How does a binder grip a surface that mixes exposed tryptophans, strand backbone and charged side chains? Rings favor nonpolar company, while backbone and charged groups need polar partners once water is displaced. That is the problem posed by this site on a DUF4430 domain-containing protein from Streptomyces, and the binder is a 122-residue nanobody.

Target sequence: MSGKTNYHIPSWWNGTSYKDGPGGTMKVKVEKSGKIAVEVSGSVEASTNAIIAKAKATFGLKVTAEVGITVGHEYSRDIPEKKYGHLQYGTWGYKVNWTKYATSGDGCGKVKRGSGTAKLPTKEVGWRFWTTNT

Starting nanobody: EVQLVESGGGLVQPGGSLTLSCAASGFTFSNNYMAWYRQAPGKKRELVAGIYNSGAANYMDSVKGRFTISRDNAKNSVYLQMNSLRAEDTAVYYCARISSDTTPETQAGHSWGQGTLVTVSS

Predicted starting complex, target first:
């Protein structure tokens, strides 16, 4: 397991993503409850429990299999003139690279079975803000 | 090639039940967030329920307690058990593979099935 980066993992349900502008002030709140859970991507199936355990052991991360999102978390942000503002609720988690191995046929080594990435949630939830020209 | 094939739609009376199925191929199914959307005539397509590869699930408020999304990673299938159906549940239901590379406010980059019609009428 390698390639740890900070990553804001978005929620996927309605009432947690907004776009406004150009300029002005965005005021938003979480309108729908839900969960954010581990996302795995890659060439082969990988155990979410194994990935979480490896991330904790390798990097000391405070990650969880899932985090709950509740209604009412408000946020306000000024949008730069001539820009569009974006707000997305999510968890401040991590993106990691994983590699799956099996024991070689002679039992003396490892054979790579596949690789991929994973997005690992934490209990730190909040809004991510960014801007676009359109 | 990604393929999503919905089945199980039909005509049902109010209070009735249906189970929708979605057979998936052309991708590593167990590594994907899967969802059911629906679209009633003249309305926007809306997220009904989604399920993470772990089995963690999210539901729109109007279906909580009535609908259950599930998956069988061994069969590359997603299911939507719909109970206590109401007239407002009438729609074409779509299975979707959710793209991890898009912004959350858009449905762009999702893979879609052809849809299956659910009609709730007395």
């Amino acid at each position: 397991m390698s390639g740890k980066t900070n990553y804001h993992i978005p929620s996927w349900w309605n009432g947690t993503s907004y776009k406004d502008g150009p300029g002005g002030t965005m005021k938003v709140k979480v309108e729908k409850s839900g969960k954010i859970a581990v996302e795995v991507s890659g060439s082969v199936e990988a155990s979410t429990n194994a990935i979480i355990a490896k991330a904790k052991a390798t990097f000391g991360l405070k990650v969880t299999a899932e985090v709950g999102i509740t209604v009412g978390h408000e946020y306000s942000r000024d949008i730069p003139e001539k820009k569009y503002g974006h707000l997305q609720y999510g968890t401040w988690g991590y993106k990691v690279n994983w590699t799956k191995y099996a024991t070689s046929g002679d039992g003396c080594g490892k054979v790579k079975r596949g690789s991929g990435t994973a997005k690992l949630p934490t209990k730190e939830v909040g809004w991510r803000f960014w801007t676009t020209n359109t | 090639e990604v393929q999503l094939v919905e089945s199980g739609g039909g005509l049902v009376q109010p209070g009735g039940s249906l189970t929708l199925s979605c057979a998936a191929s052309g991708f590593t199914f167990s590594n994907n967030y899967m969802a059911w959307y629906r679209q009633a005539p003249g309305k926007k397509r809306e997220l009904v329920a989604g399920i993470y590869n772990s089995g963690a699930a999210n539901y729109m408020d109007s279906v909580k307690g009535r609908f259950t999304i599930s998956r069988d990673n061994a069969k590359n299938s997603v299911y939507l058990q719909m109970n206590s159906l109401r007239a407002e549940d009438t729609a074409v239901y779509y299975c979707a593979r959710i793209s991890s590379d898009t912004t959350p406010e858009t449905q762009a980059g999702h893979s879609w099935g052809q849809g299956t019609l659910v009609t709730v009428s007395s």

Numbering runs sequentially along each chain, not by an antibody scheme, and residues belong to the binder unless marked as the target's. All structures and outcomes here are computed predictions, not measurements. Each candidate is made from, and compared with, the best design so far, called the baseline.

Q: Does the Tyr52Trp, Pro104Ile candidate retain, exceed or fall short of the baseline's predicted binding?

A: It falls far short. In the baseline, Tyr52 in CDR2 lies against target Trp12, Ile36, Ala37 and Glu39, while Pro104 in CDR3 meets target Pro10 and Trp12. The candidate cannot be placed reliably. A bulkier ring may not fit, or the loop may need proline's rigidity.

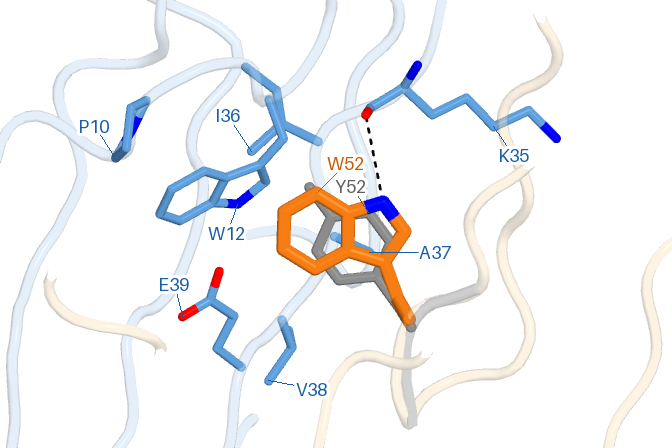
Tyr52Trp, with the old side chain gray, the new one orange, and target residues including Trp12, Ile36 and Glu39 blue. In every panel, a dashed line is a polar contact in that particular model; the discussion ignores those that don't recur across predictions.

Q: Do Tyr33Asp and Tyr52Lys leave binding intact?

A: No, they severely impair predicted binding. Tyr33 in CDR1 and Tyr52 both rest on target Trp12, and no dependable complex emerges without them. Charged groups are probably poor replacements for two rings around a tryptophan.

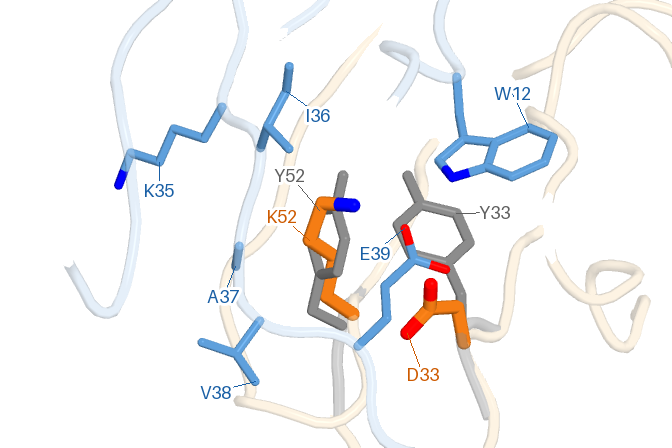
Tyr52Lys and Tyr33Asp laid onto the baseline pose, near target Trp12 and Lys35 to Glu39.

Q: Should Tyr52Gly with Pro104Leu be considered a gain-of-binding candidate?

A: No, it is predicted to lose heavily, and its position becomes uncertain. Glycine leaves no side chain to cover target Ile36 and Ala37, and leucine may not reproduce proline's fit against target Pro10 and Trp12.

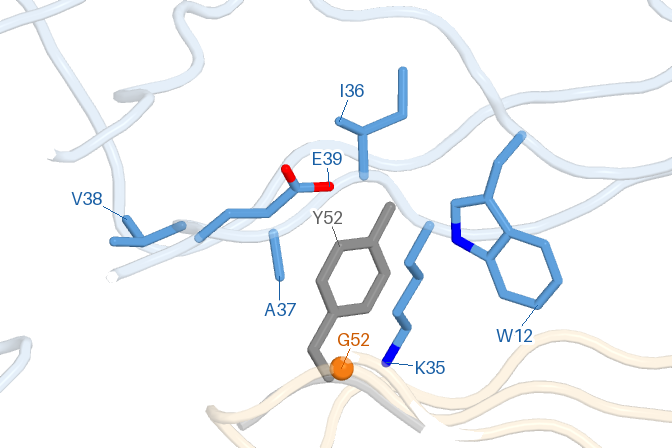
Tyr52Gly beside target Trp12, Ile36, Ala37 and Glu39.

Q: Assume Asn32His and Tyr52Asn are introduced. Is binding predicted to drop?

A: Yes, sharply, with no trustworthy arrangement to inspect. Asn32 in CDR1 has no stable contact to lose, so suspicion falls on position 52, where asparagine offers hydrogen bonding but lacks tyrosine's reach and flat surface.

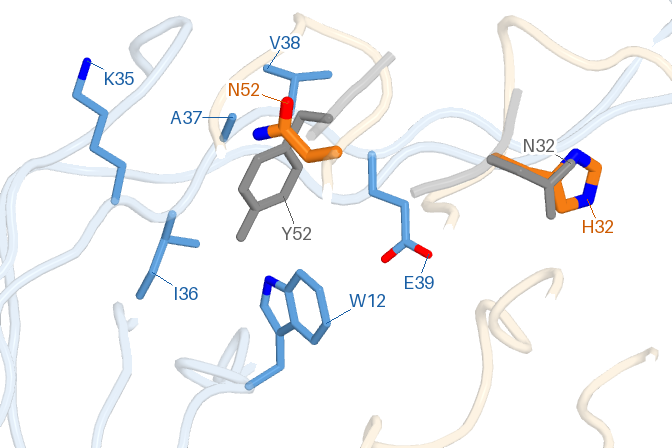
Tyr52Asn and Asn32His with target Trp12 and Lys35 to Glu39.

Q: So if I introduce Tyr59Leu and Ile98Trp, does predicted binding go down?

A: No, it goes up, and both substitutions enter the baseline. Position 59 in CDR2 makes no lasting contact before or after. Position 98 in CDR3 keeps its partner, target Trp12, but now presents a broad aromatic ring. That is the likelier source of the gain, although neither substitution is tested alone. Elsewhere, Asn31 loses its contact with target Val40.

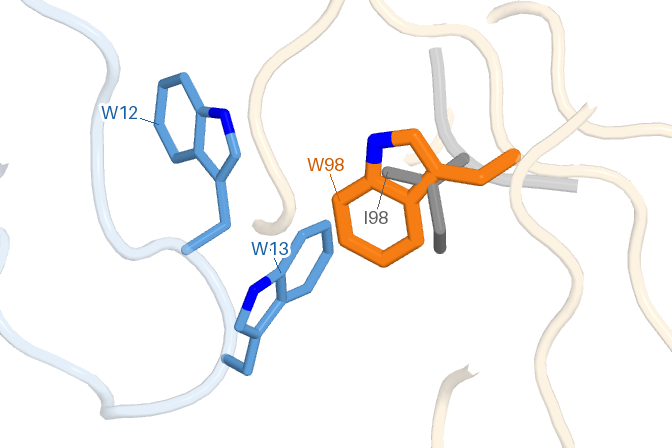
Ile98Trp beside target Trp12 and Trp13.

Q: Could you tell me how binding shifts, if at all, with Tyr52Phe and Asp101Tyr?

A: The prediction shifts far downward. In this baseline Tyr52 covers target Ile36, Ala37 and Glu39, while Asp101 in CDR3 only grazes target Lys119. The candidate has no reliable placement. Phenylalanine keeps the ring, so the missing hydroxyl may matter, but the new bulk at 101 could also be responsible.

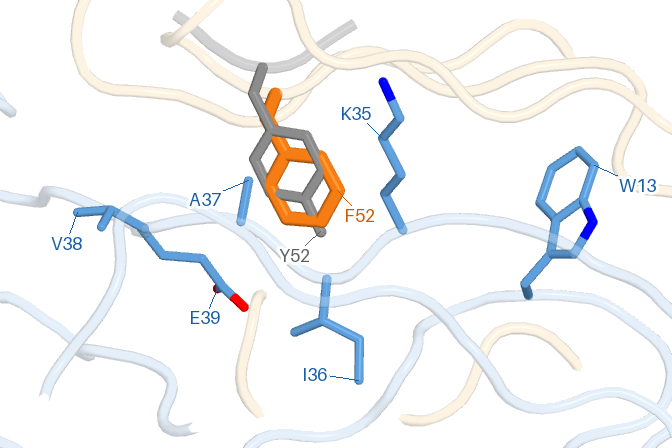
Tyr52Phe with target Trp13 and Lys35 to Glu39.

Q: Does the Tyr33Ile, Asn58Gly candidate retain, exceed or fall short of the baseline's predicted binding?

A: It roughly retains it, and the baseline stays unchanged. Asn58 in CDR2 sits against target Trp13 and Gly34 and hydrogen bonds to the backbone of target Lys35; glycine merely brushes that tryptophan. Meanwhile, position 33 goes from skimming target Trp13 to pressing on it and target Glu39. Asn31 regains target Val40, and Ser100 gains a hydrogen bond to target Glu39. These gains may offset the loss.

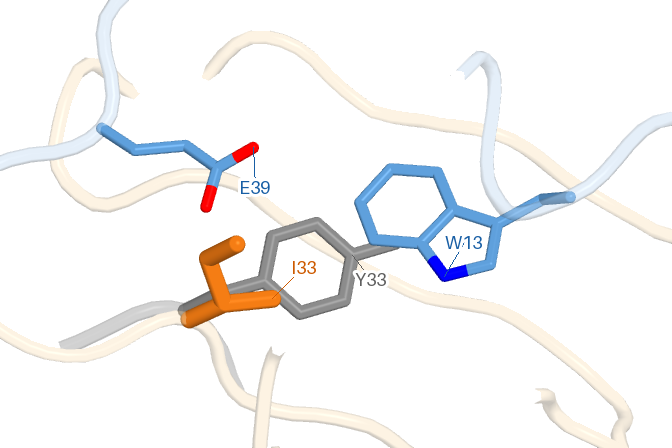
Tyr33Ile beside target Trp13 and Glu39.

Q: Do Tyr52Phe and Asn58Gly leave binding intact?

A: No, predicted binding is badly impaired, and the model finds no convincing fit. Both positions normally touch the target stretch from Gly34 to Glu39. Since Gly58 is tolerated alongside Ile33, the cause may be the lost tyrosine hydroxyl, the absence of that compensation, or both.

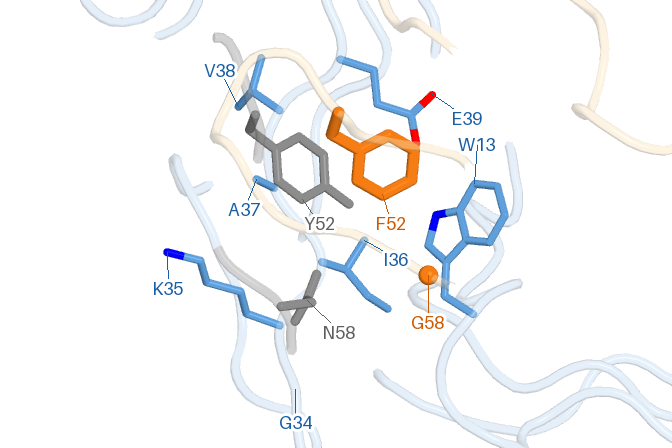
Tyr52Phe and Asn58Gly with target Trp13 and Gly34 to Glu39.

Q: Should Asn58Leu with Asp101Leu count as a gain in binding?

A: No, the predicted loss is large and the geometry unresolved. Leucine is close to asparagine in size, but its side chain cannot hydrogen bond to the backbone of target Lys35. Removing the charge near target Lys119 may also contribute.

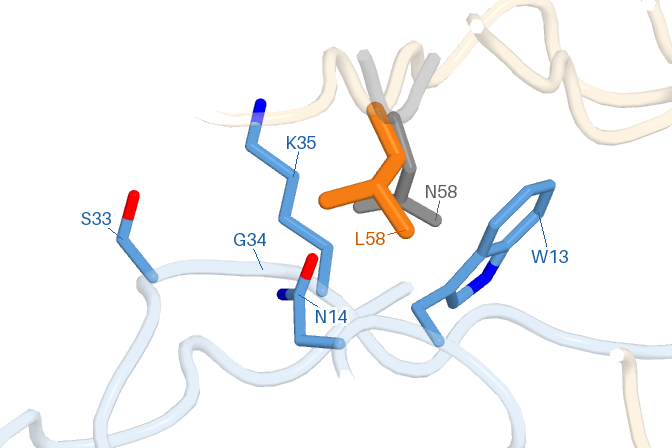
Asn58Leu near target Trp13, Gly34 and Lys35.

Q: Assume Tyr52Arg and Thr102Ala are introduced. Is binding predicted to drop?

A: Yes, steeply, leaving no credible complex. Thr102 in CDR3 has only a glancing contact with target Trp12, making position 52 the stronger suspect. Arginine could in principle pair with target Glu39, but probably cannot replace the ring against target Ile36 and Ala37.

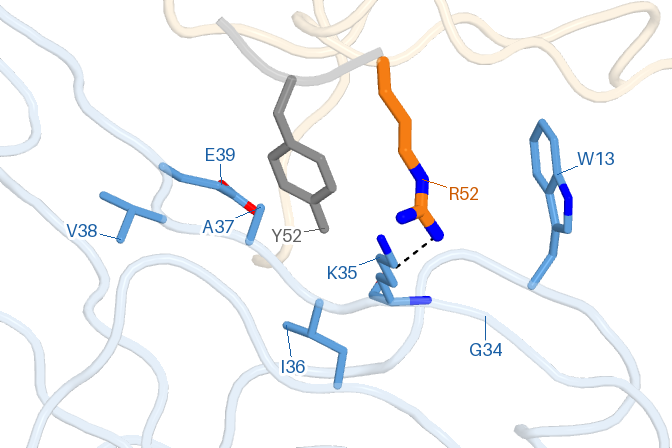
Tyr52Arg with target Trp13 and Gly34 to Glu39.

Q: So if I introduce Asn58Gly and Trp98Ile, does predicted binding go down?

A: Yes, a long way, and the binder's placement is lost. The candidate gives up both the amide that reaches target Lys35 and the large ring on target Trp12. Weakening two anchors together is plausibly more than the interface can absorb.

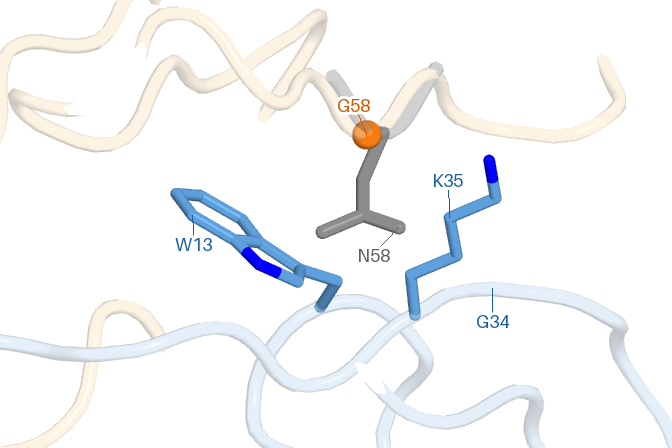
Asn58Gly beside target Trp13, Gly34 and Lys35.

Q: How does binding shift, if at all, with Asn53Leu and Asn58Arg?

A: It is predicted to shift strongly downward, and the new contacts cannot be trusted. Asn53 in CDR2 only skirts target Val38, Val40 and Thr48. At 58, a long cation near target Lys35 seems a poor stand-in for a short amide bonded to its backbone.

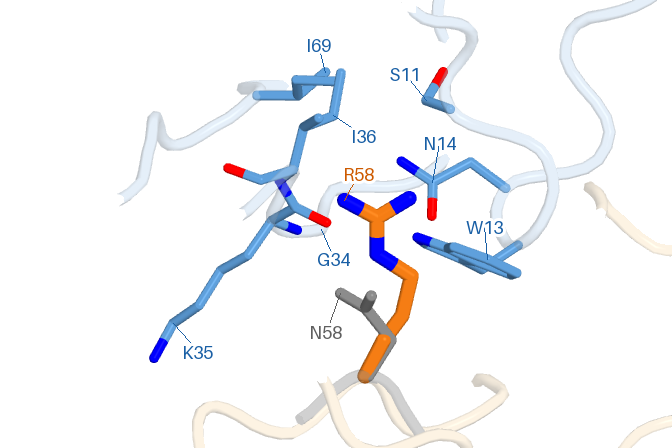
Asn58Arg laid onto the baseline pose, near target Trp13, Gly34 and Lys35.

Q: Does the Tyr52Arg, Asn58Thr candidate retain, exceed or fall short of the baseline's predicted binding?

A: It falls short by a wide margin, without settling into a clear orientation. The ring over target Ile36 and Ala37 is gone, and threonine, though polar, may be too short to reach the backbone of target Lys35.

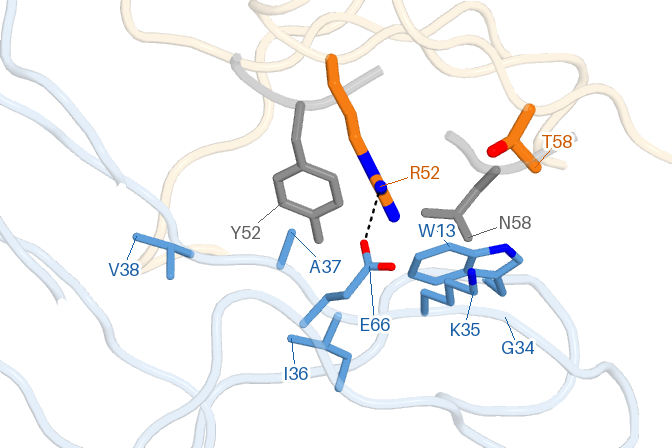
Tyr52Arg and Asn58Thr with target Trp13, Gly34 to Val38, and Glu66.

Q: Do Thr28Ser and Ser30Arg leave binding intact?

A: No, these CDR1 substitutions impair predicted binding. Position 28 loses faint contacts with target Ser43, Val44 and Glu45. Arg30 still lies against target Glu45 and adds a salt bridge to it, so the contacts do not readily explain the decline. An added charge pair does not guarantee a gain.

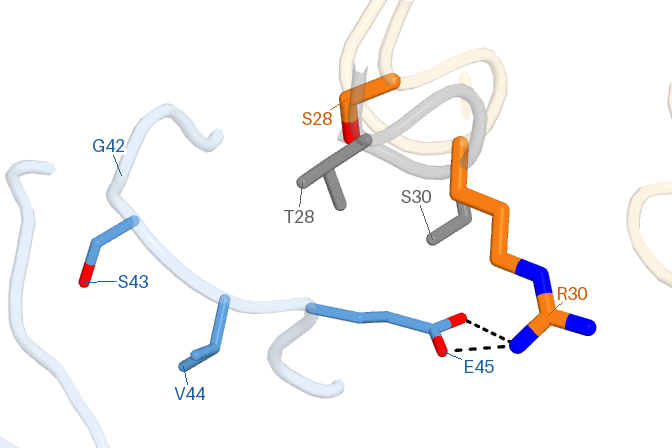
Thr28Ser and Ser30Arg beside target Gly42 to Glu45.

Q: Should Tyr52Lys with Asn58Gly be considered a gain-of-binding candidate?

A: No, modelled binding is far weaker, with no well-defined complex. A flexible lysine and a bare glycine presumably supply neither the flat contact with target Ile36 and Ala37 nor the hydrogen bond to target Lys35.

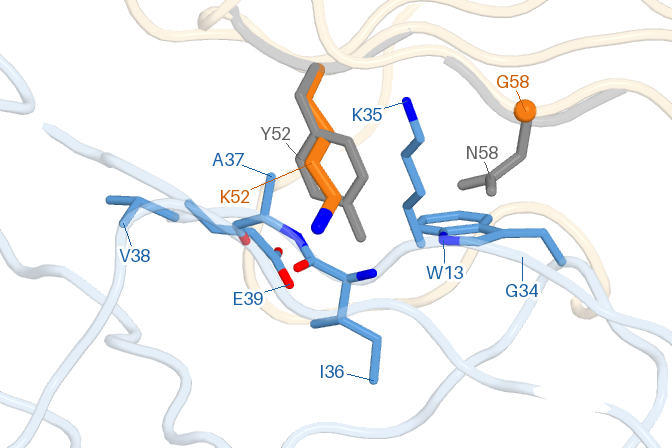
Tyr52Lys and Asn58Gly laid onto the baseline pose, with target Trp13 and Gly34 to Glu39.

Q: Assume Ser100Tyr and Asp101Gln are introduced. Is binding predicted to drop?

A: No, it is predicted to rise, and both CDR3 substitutions join the baseline. Position 100 trades a hydrogen bond from its backbone to target Lys119 for contacts with target Trp12 and Glu39. Position 101 loses its slight touch on target Lys119 and finds no regular partner. The added aromatic surface probably drives the gain, though the pair is not separated.

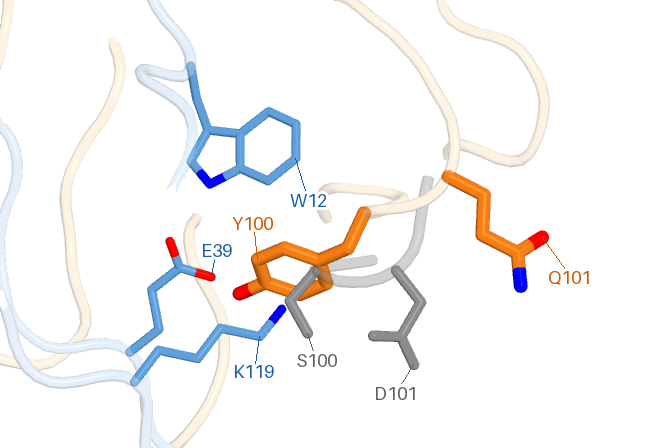
Ser100Tyr and Asp101Gln with target Trp12, Glu39 and Lys119.

Q: So if I introduce Asn58Asp and Tyr100Gly, does predicted binding go down?

A: Yes, greatly, and the docking becomes unreliable. Glycine removes the ring that meets target Trp12 and Glu39. Aspartate keeps asparagine's shape but lacks its side-chain hydrogen bond donor, which the backbone of target Lys35 may require.

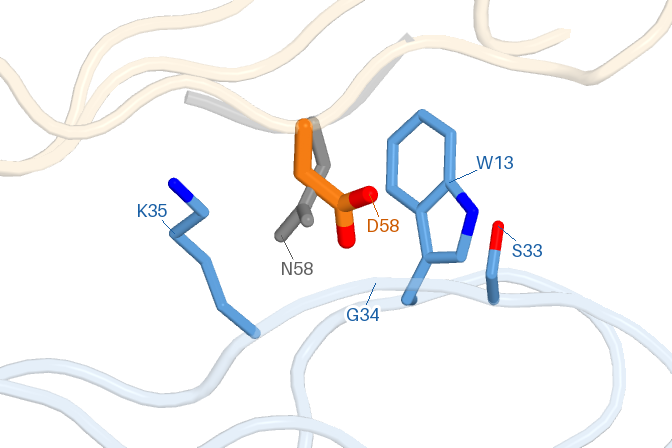
Asn58Asp laid onto the baseline pose, near target Trp13 and Ser33 to Lys35.

Q: Could you tell me how binding shifts, if at all, with Ala56Ile and Gln101Asp?

A: It shifts upward in the prediction, and both are kept. Ala56 in CDR2 scarcely reaches target Lys35, Ala37 and Glu66, whereas isoleucine nestles against them, apparently filling spare room. The restored Asp101 hydrogen bonds to target Ser41. In addition, the Tyr100 backbone bonds to target Lys119, Pro104 meets target Pro10, and Glu105 meets target Trp130. Either substitution, or both, could supply the benefit.

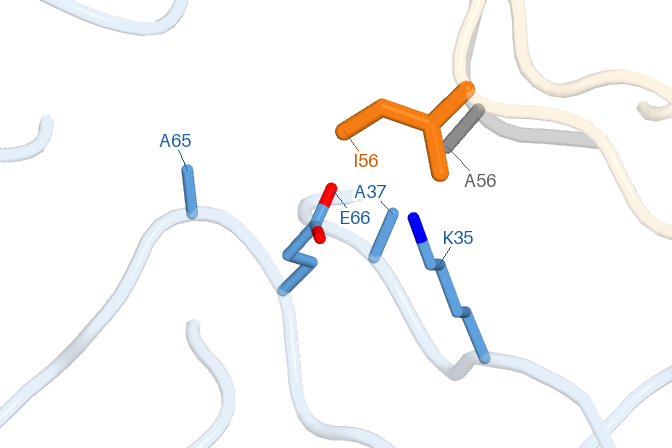
Ala56Ile beside target Lys35, Ala37, Ala65 and Glu66.

This candidate is the best overall, differing from the start by Ala56Ile, Tyr59Leu, Ile98Trp and Ser100Tyr. Its predicted binding is far better than the starting design's, and its interface is modelled with moderate confidence.

Final nanobody: EVQLVESGGGLVQPGGSLTLSCAASGFTFSNNYMAWYRQAPGKKRELVAGIYNSGIANLMDSVKGRFTISRDNAKNSVYLQMNSLRAEDTAVYYCARWSYDTTPETQAGHSWGQGTLVTVSS

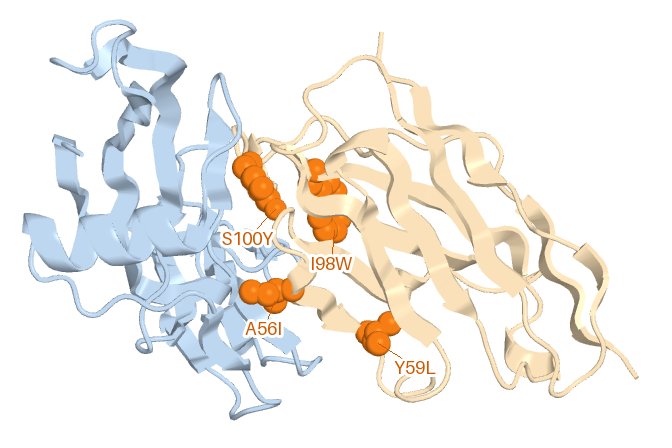
The final complex, with the target pale blue, the binder pale orange, and side chains that differ from the start as orange spheres.

The predictions favor a CDR2 that keeps Tyr52 and Asn58, each combining close packing with a hydrogen bond to target backbone, at Ala37 and Lys35 respectively in the final model. They also favor a branched nonpolar side chain at 56 and aromatic ones at 98 and 100. Tyr33, Tyr52, Trp98 and Pro104 gather around target Trp12, while Tyr100 covers target Glu39. Polar residues complete the interface: Asn31 and Asp101 bond to target Ser41, Lys64 to target Ser33, and Glu105 to target Gln88 and Arg128.

The predictions argue most strongly against replacing Tyr52, since every candidate lacking it fares far worse, although each carries a second substitution. They also discourage replacing Asn58, whose loss is tolerated only alongside Tyr33Ile, and counting on an extra salt bridge to target Glu45. What they favor is keeping the CDR2 anchors while enlarging side chains that already face the target.